Side-chain swaps in a nanobody designed against a glutaredoxin domain

The target was a glutaredoxin domain-containing protein from Bacillaceae, with the sequence: MSTSIIVYTQQSCSHCHRQMEWMNKKHIPFEERDISNEDCRNEFLDLEGKGTPLTLLKSKNTNEIITGFNEKMLAKRLLLD

The starting nanobody, numbered sequentially along its chain, was: EVQLVESGGGQVETGGSLRLSCQASGSTDNIFRMAWFRQRPGKEREFVATIFVANGSTTYGSSVKGRFTISRDNAKSTVYLQMNSLKPEDTAVYYCYAFIILGESWGQGTQVTVSS

The predicted pose of the binder on its target:
Amino acid sequence: MSTSIIVYTQQSCSHCHRQMEWMNKKHIPFEERDISNEDCRNEFLDLEGKGTPLTLLKSKNTNEIITGFNEKMLAKRLLLD
Amino acid sequence: EVQLVESGGGQVETGGSLRLSCQASGSTDNIFRMAWFRQRPGKEREFVATIFVANGSTTYGSSVKGRFTISRDNAKSTVYLQMNSLKPEDTAVYYCYAFIILGESWGQGTQVTVSS
């Protein structure tokens, strides 16, 4: 089982900051990738990213993408209470 | 597609311990999170414990925190629920659940009965 949770961000993106704060408060592990970095931007574009935040659930051969701070979808996928 | 098989359920006296197992098979590389739920008699299914594959981070329901421990064997696609200090109110069908990239899967459940 080798999966990861990645959030593509921009520094000026208020929804990115809100999403990361929400994920930290809920103890959801993730890796931030700021698209000001060229390699991270190329990854984002290869995923056909349309805006930030973009959340990637990644395995070896399978990806699931959640665009924007869609709290309902993120909670459904990432939280259980 | 992922299949989940629970085992380890049974009957135990109050104060006893049991260890549940959940073995995943199929496209297990797509699992990013595993969880245990339970359904007590006459109650709705409720969250028990969860573990994230990425870093092993765990979260517990308030009624089991400190008594139950979820863990996993990275090499075998198996998660465990160690249940200590069992109480009659822990009597339930326990279900394994997998969060899969683009999907989800439930096990069939295993009965745990805690006698007075």

Every structure and every effect on binding described here was predicted by computer, and none was measured.

The first candidate carried Phe99Leu in CDR3, and its predicted binding was stronger than that of the starting design. Leucine lay against the target's Leu80 as phenylalanine had, while the binder's Phe52 lost contact with target Ile5. The contacts did not explain the gain, although a smaller aliphatic side chain may have fitted more easily. This candidate became the parent, the design on which further swaps were made until another surpassed it.

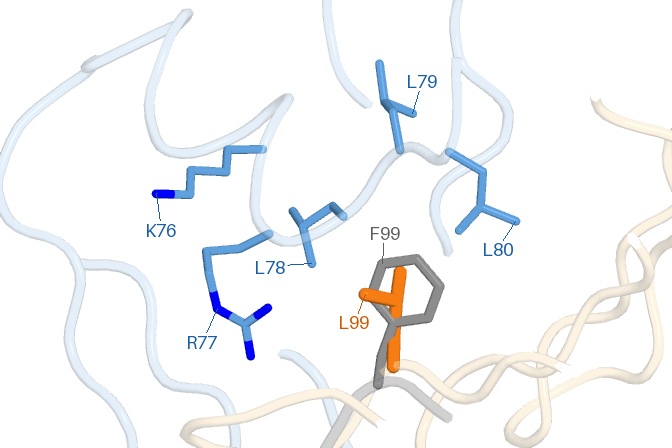
Phe99Leu beside target residues Lys76 to Leu80, with the old side chain in gray, the new one in orange and the target's residues in blue. Dashes in these pictures mark polar contacts in a single prediction; the discussion ignores those that don't recur across predictions.

Ile31His/Leu99Ile changed CDR1 and CDR3 together and came out far behind the parent in the prediction. In the parent, Ile31 made a backbone hydrogen bond to the target's Thr3, and Leu99 rested on target Leu80. The candidate could not be placed reliably on the target, and this result alone could not assign the loss to either swap.

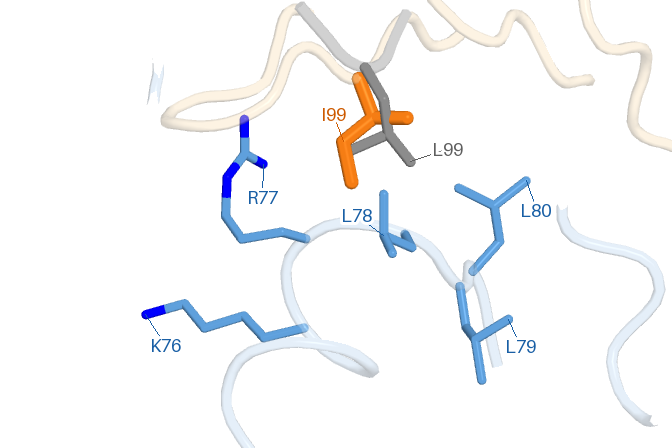
Leu99Ile, overlaid on the parent's pose, beside target residues Lys76 to Leu80.

With Phe52Trp/Val53Ala in CDR2, predicted affinity was higher. Phe52 had touched Ile28 and Pro29 in a target loop. Tryptophan kept those contacts, reached the target's Ile5 and Leu78, and hydrogen-bonded to the backbone of its His27. Val53 had lain against target Met1, whereas alanine only grazed Met1 and Thr3, and the binder's Ala54 now met target Pro29. The larger indole ring, with an NH donor that phenylalanine lacks, was a plausible source of the gain, but neither swap was tested alone. Both were carried forward.

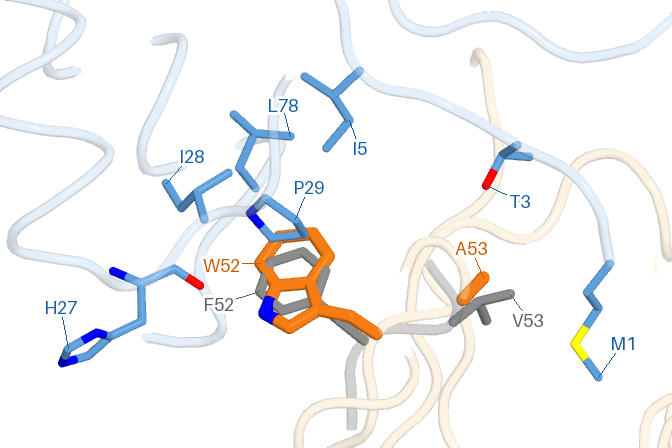
Phe52Trp/Val53Ala among the target's Met1, Thr3, Ile5, His27, Ile28, Pro29 and Leu78.

The predicted effect of Phe32Asp, in CDR1, was strongly negative. The phenyl ring had sat against the target's Thr3, Leu57, Arg77 and Leu78, and with aspartate no dependable model of the complex emerged. A carboxylate is costly to remove from water, so it probably suited this leucine-lined patch poorly, even with an arginine nearby.

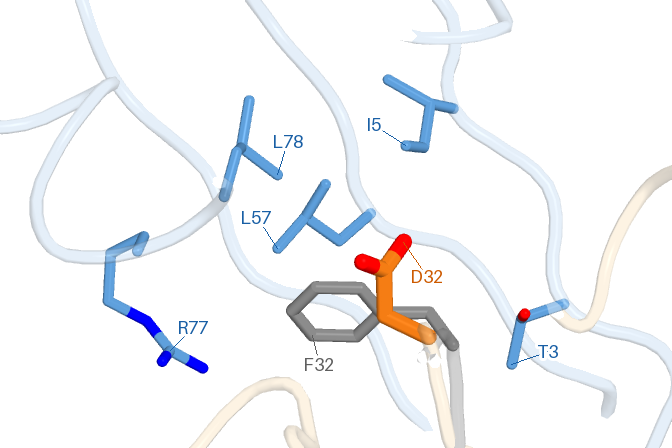
Phe32Asp, overlaid on the parent's pose, with the target's Thr3, Ile5, Leu57, Arg77 and Leu78.

A candidate with Ile31Gln, also in CDR1, was predicted to bind much more weakly. Ile31 had held the target's N-terminus through a nonpolar contact with Met1 and the backbone hydrogen bond to Thr3. With glutamine, the binder's position was uncertain. Since glutamine offers the same backbone groups, the loss probably lay in the side chain, and a need for a hydrophobic residue here would also fit the earlier result with histidine.

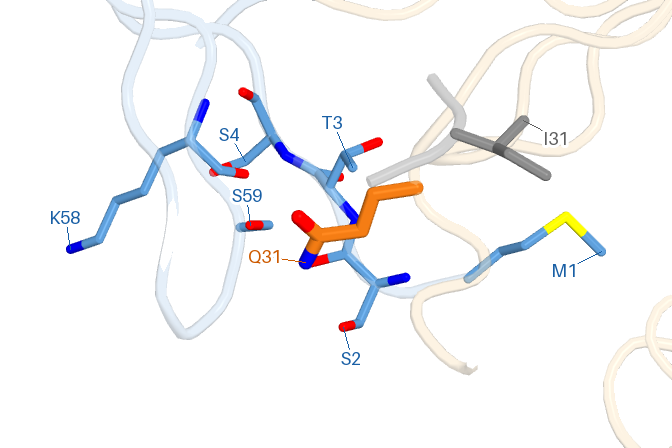
Ile31Gln, overlaid on the parent's pose, near the target's Met1 to Ser4, Lys58 and Ser59.

For Ile101Leu in CDR3, predicted affinity was far lower. Isoleucine had nestled among Leu57, Lys58, Ser59, Thr62, Asn63 and Glu64, which belong to two target strands and the loop between them. Leucine retained only Thr62. The binder's Asn30 also lost its hydrogen bond to target Thr62, and Phe32 parted from target Arg77, although a salt bridge formed between binder Asp29 and target Lys60. Because leucine and isoleucine differ only in where they branch, this site appeared to select for shape as well as hydrophobicity.

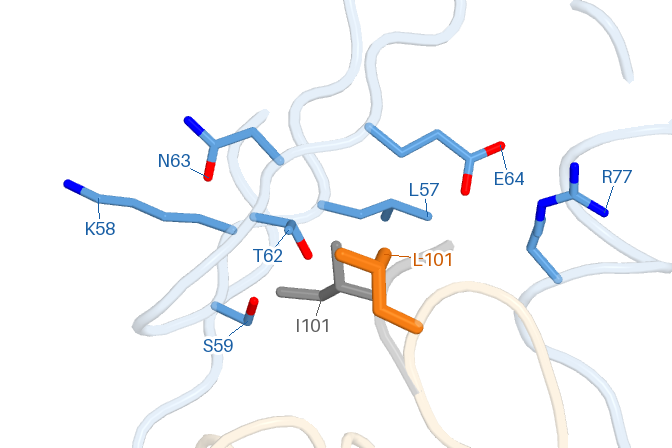
Ile101Leu with the target's Leu57 to Ser59, Thr62 to Glu64 and Arg77.

At the adjacent CDR3 position, Ile100Glu made predicted binding much weaker. Both residues formed a backbone hydrogen bond to the target's Arg77, so the contacts at the site itself gave no explanation. The differences arose in CDR1, where Asn30 lost its bond to target Thr62, Phe32 exchanged target Arg77 and Leu78 for Ile5, and Asp29 met target Lys60. The new charge may have altered how the binder's loops sat together.

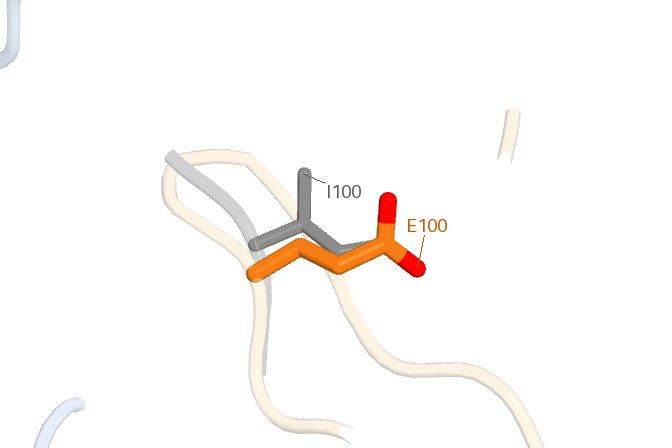
Ile100Glu, with no target residue near enough to be drawn.

Phe32Ala, in CDR1, came out ahead in the prediction. Alanine kept the contact with the target's Thr3 and gave up those with Leu57, Arg77 and Leu78. Around it the interface shifted: binder Arg33 moved from target Leu80 to Leu79, framework Trp106 replaced Phe47 against Leu80, binder Thr59 reached target His27, and binder Asn30 lost its bond to target Thr62. The ring was evidently dispensable, which suggested that aspartate had been penalized for its charge and that a small nonpolar residue let the binder settle more favorably. This candidate became the parent.

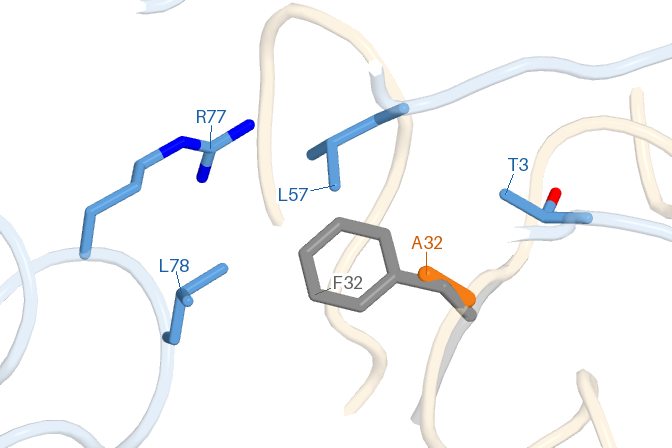
Phe32Ala with the target's Thr3, Leu57, Arg77 and Leu78.

The CDR1 swap Arg33Leu had a large negative predicted effect. Arginine had hydrogen-bonded to the backbone of the target's Leu78 and leaned on Leu79, at the end of a helix. The leucine candidate had no reliable bound arrangement. Free carbonyls at the C-terminal end of a helix welcome a positively charged donor, and the loss of that pairing was a likely cause.

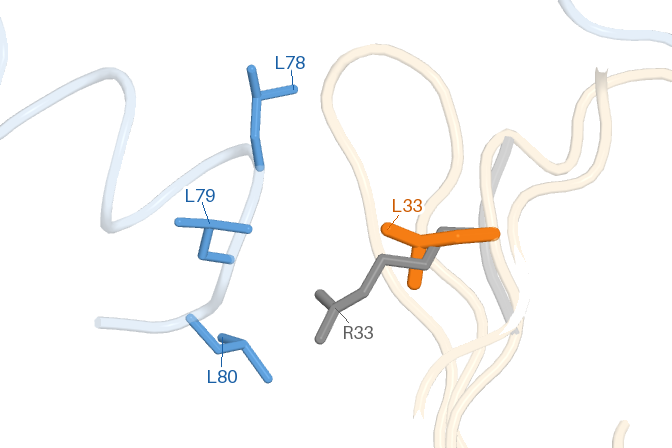
Arg33Leu, overlaid on the parent's pose, with the target's Leu78, Leu79 and Leu80.

Asn30Ser/Leu99Ile, in CDR1 and CDR3, left predicted binding about the same. Position 30 traded a hydrogen bond to the target's Ser59 for a backbone one to its Thr3. Ile99 touched target Arg77 and Leu78, as Leu99 did in this parent, and added Leu80. The binder's Arg33, Phe47 and Thr50 also gathered on Leu80, while Arg33 left target Leu79, Thr59 left target His27, and Gly103 lost a backbone hydrogen bond to target Arg77. Gains and losses may have cancelled, and the parent was retained. The tolerance of Ile99 here hinted that histidine had been the costly part of Ile31His/Leu99Ile, although the backgrounds differed.

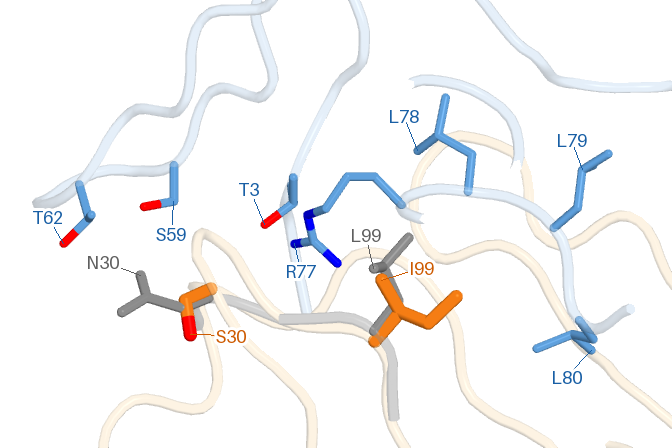
Asn30Ser/Leu99Ile with the target's Thr3, Ser59, Thr62 and Arg77 to Leu80.

With Tyr97Asn, at the base of CDR3, predicted affinity was lower. Tyrosine had pressed against the target's Leu80, which the shorter, polar asparagine scarcely reached. Binder Arg33 also lost target Leu79, while binder Ser57 gained a hydrogen bond to the backbone of target His27. Poorer nonpolar cover for these leucines probably accounted for the decline.

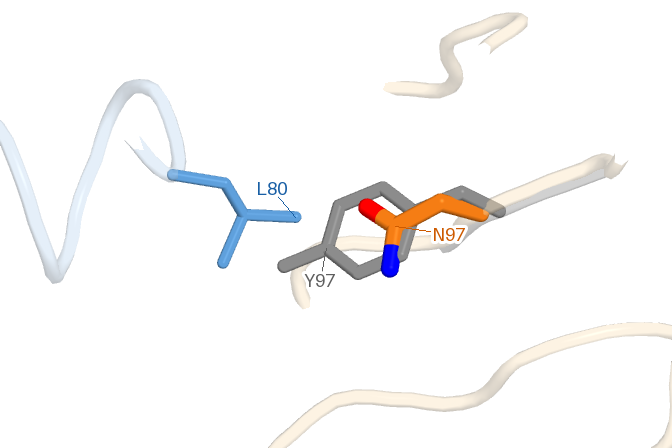
Tyr97Asn beside the target's Leu80.

The candidate bearing Ile101Tyr in CDR3 came out far behind in the prediction. The parent's isoleucine fitted among the target's Thr3, Leu57 to Ser59 and Thr62 to Glu64, whereas tyrosine left the complex without a trustworthy structure. The ring was probably too bulky for a site that had not accommodated even the change to leucine.

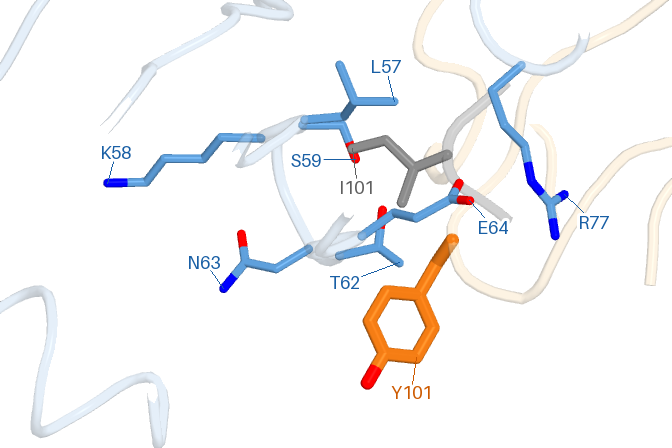
Ile101Tyr with the target's Leu57 to Ser59, Thr62 to Glu64 and Arg77.

After Asn55Gly in CDR2, the nanobody was predicted to bind far more weakly. Asparagine had rested on the target's Pro29, and glycine made no lasting contact. The binder's Arg33, Phe47 and Thr50 moved onto target Leu80, and its Arg33, Thr59 and Gly103 lost their contacts with target Leu79, His27 and Arg77, respectively. The same shifts had accompanied Asn30Ser/Leu99Ile without a net penalty, so the likelier causes were the missing side chain and the flexibility that glycine brings to a loop.

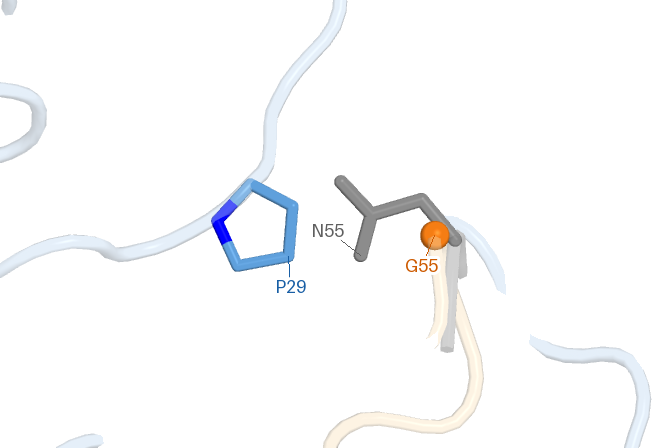
Asn55Gly beside the target's Pro29.

Ile100His, in CDR3, gave much lower predicted affinity. Isoleucine's only clear link to the target was its backbone hydrogen bond to Arg77, and the histidine candidate could not be positioned with any certainty. Taken with the glutamate result, this suggested that a hydrophobic, beta-branched side chain helped to shape CDR3, though the contacts could not establish that.

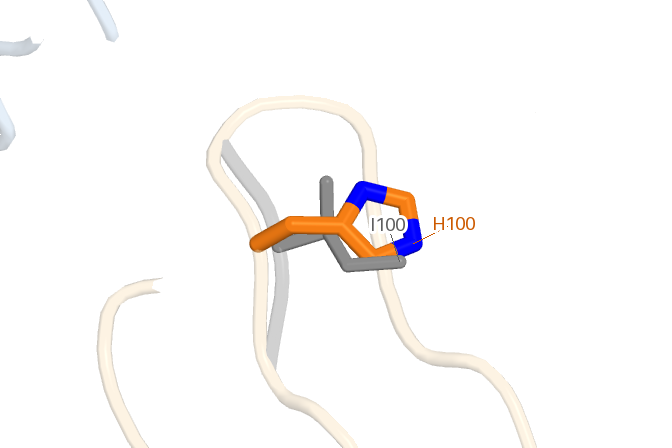
Ile100His, overlaid on the parent's pose, with no target residue near enough to be drawn.

For Arg33Ser in CDR1, predicted binding was far weaker. No credible complex was obtained to compare with the parent, in which arginine bonded to the backbone of the target's Leu78 and lay along Leu79. Serine can donate a hydrogen bond but is short, while leucine had offered nonpolar surface without a donor. The position therefore seemed to need arginine's combination of reach and charged donor groups.

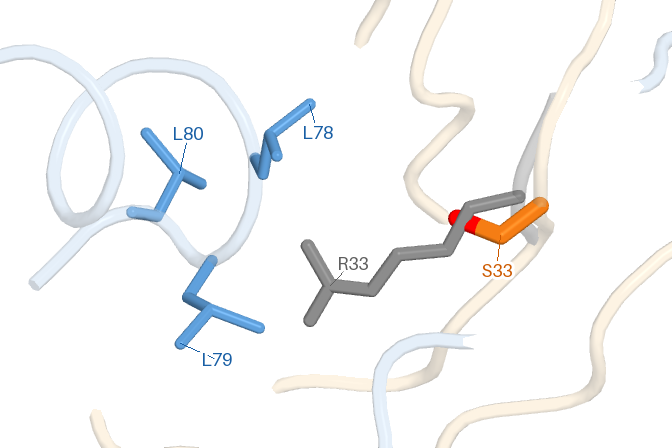
Arg33Ser, overlaid on the parent's pose, with the target's Leu78, Leu79 and Leu80.

The predicted effect of Glu104Asp, in CDR3, was positive. Both acidic side chains only brushed the target's Leu80, and the new contact arose elsewhere, between binder Trp52 and target Leu79. Shortening the side chain while keeping its charge may have adjusted the fit indirectly, but the local contacts offered no reason for the gain. The swap was carried forward.

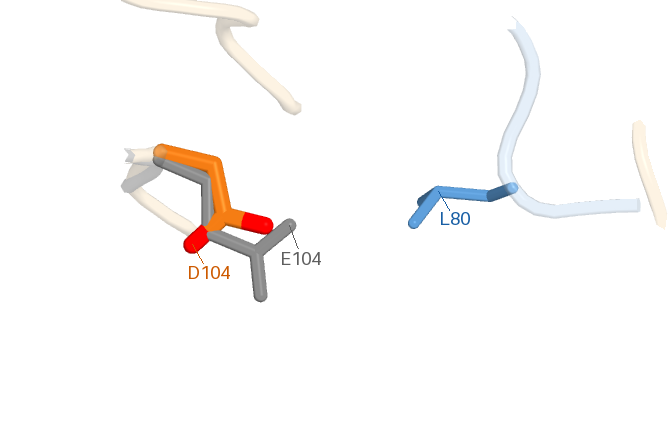
Glu104Asp beside the target's Leu80.

Tyr97Ile, at the base of CDR3, came out far behind the new parent in the prediction. The tyrosine had covered the target's Leu80, and with isoleucine the binding mode was unresolved. Since neither a small polar residue nor a branched hydrophobic one had replaced it successfully, the broad aromatic ring probably mattered, either against the target or in supporting the binder's own fold.

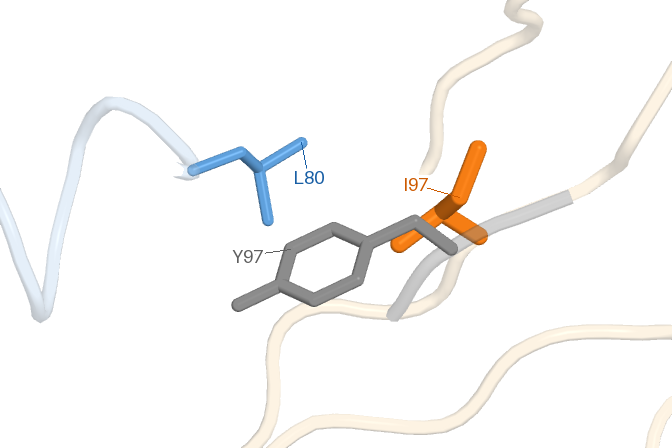
Tyr97Ile beside the target's Leu80.

Leu99Phe restored the starting residue in CDR3, and this candidate was predicted to bind much more weakly. Leucine had touched only the target's Leu78 in this parent, whereas phenylalanine also reached Leu57 and Arg77. Binder Leu102 gained target Thr62 and Trp52 moved from target Leu79 to Leu78, but the binder's Asp29 and Ala32 both lost their hold on target Thr3. The ring may have won its extra contacts by pushing CDR1 away from the target's N-terminus. The result agreed with the first candidate in favoring leucine over phenylalanine.

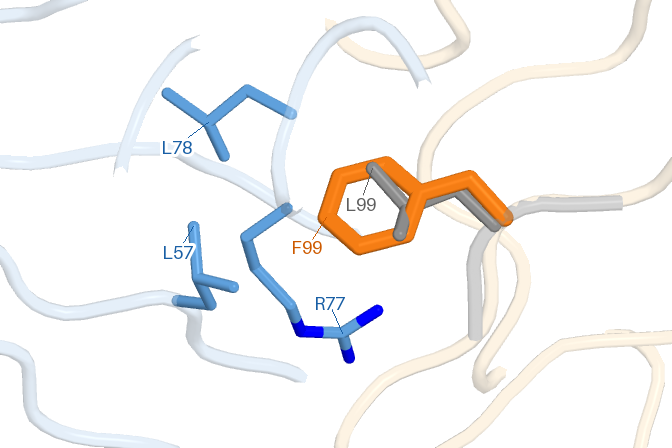
Leu99Phe with the target's Leu57, Arg77 and Leu78.

The best design overall carried Phe32Ala/Phe52Trp/Val53Ala/Phe99Leu/Glu104Asp. Its predicted binding was far stronger than that of the starting nanobody, and its interface was modelled with confidence. Its sequence was: EVQLVESGGGQVETGGSLRLSCQASGSTDNIARMAWFRQRPGKEREFVATIWAANGSTTYGSSVKGRFTISRDNAKSTVYLQMNSLKPEDTAVYYCYALIILGDSWGQGTQVTVSS

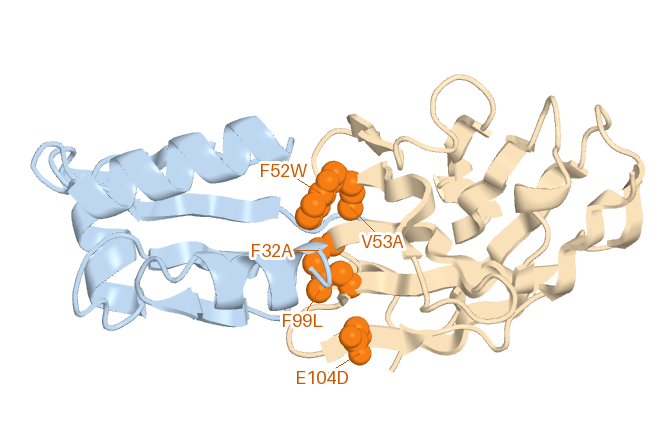
The whole final complex, with the target in pale blue, the binder in pale orange and the side chains that differ from the start as orange spheres.

Taken together, the predictions favored a binder that met this target with closely fitted nonpolar side chains, supported by hydrogen bonds involving the backbone. They favored isoleucine at binder position 101, against the target's strands and loop from Leu57 to Glu64, and at position 31, against the target's Met1. Around the target's Arg77 to Leu80, they favored a long charged donor in Arg33, an aromatic ring in Tyr97 and a medium-sized aliphatic residue at position 99. At the target loop containing Pro29, they favored keeping Asn55 and introducing Trp52 together with Ala53. A small nonpolar residue was preferred at binder position 32, and Ile100 and Asp104 were preferred even though their side chains had little contact with the target.

The predictions disfavored a negative charge at binder position 32, polar residues at 31 or 100, leucine or serine at 33, glycine at 55, loss of the ring at 97, phenylalanine at 99, and either a shifted branch or a bulky ring at 101. More contact was not a dependable guide to higher predicted affinity, since at both 32 and 99 a smaller nonpolar side chain came out ahead of a phenylalanine that touched more of the target.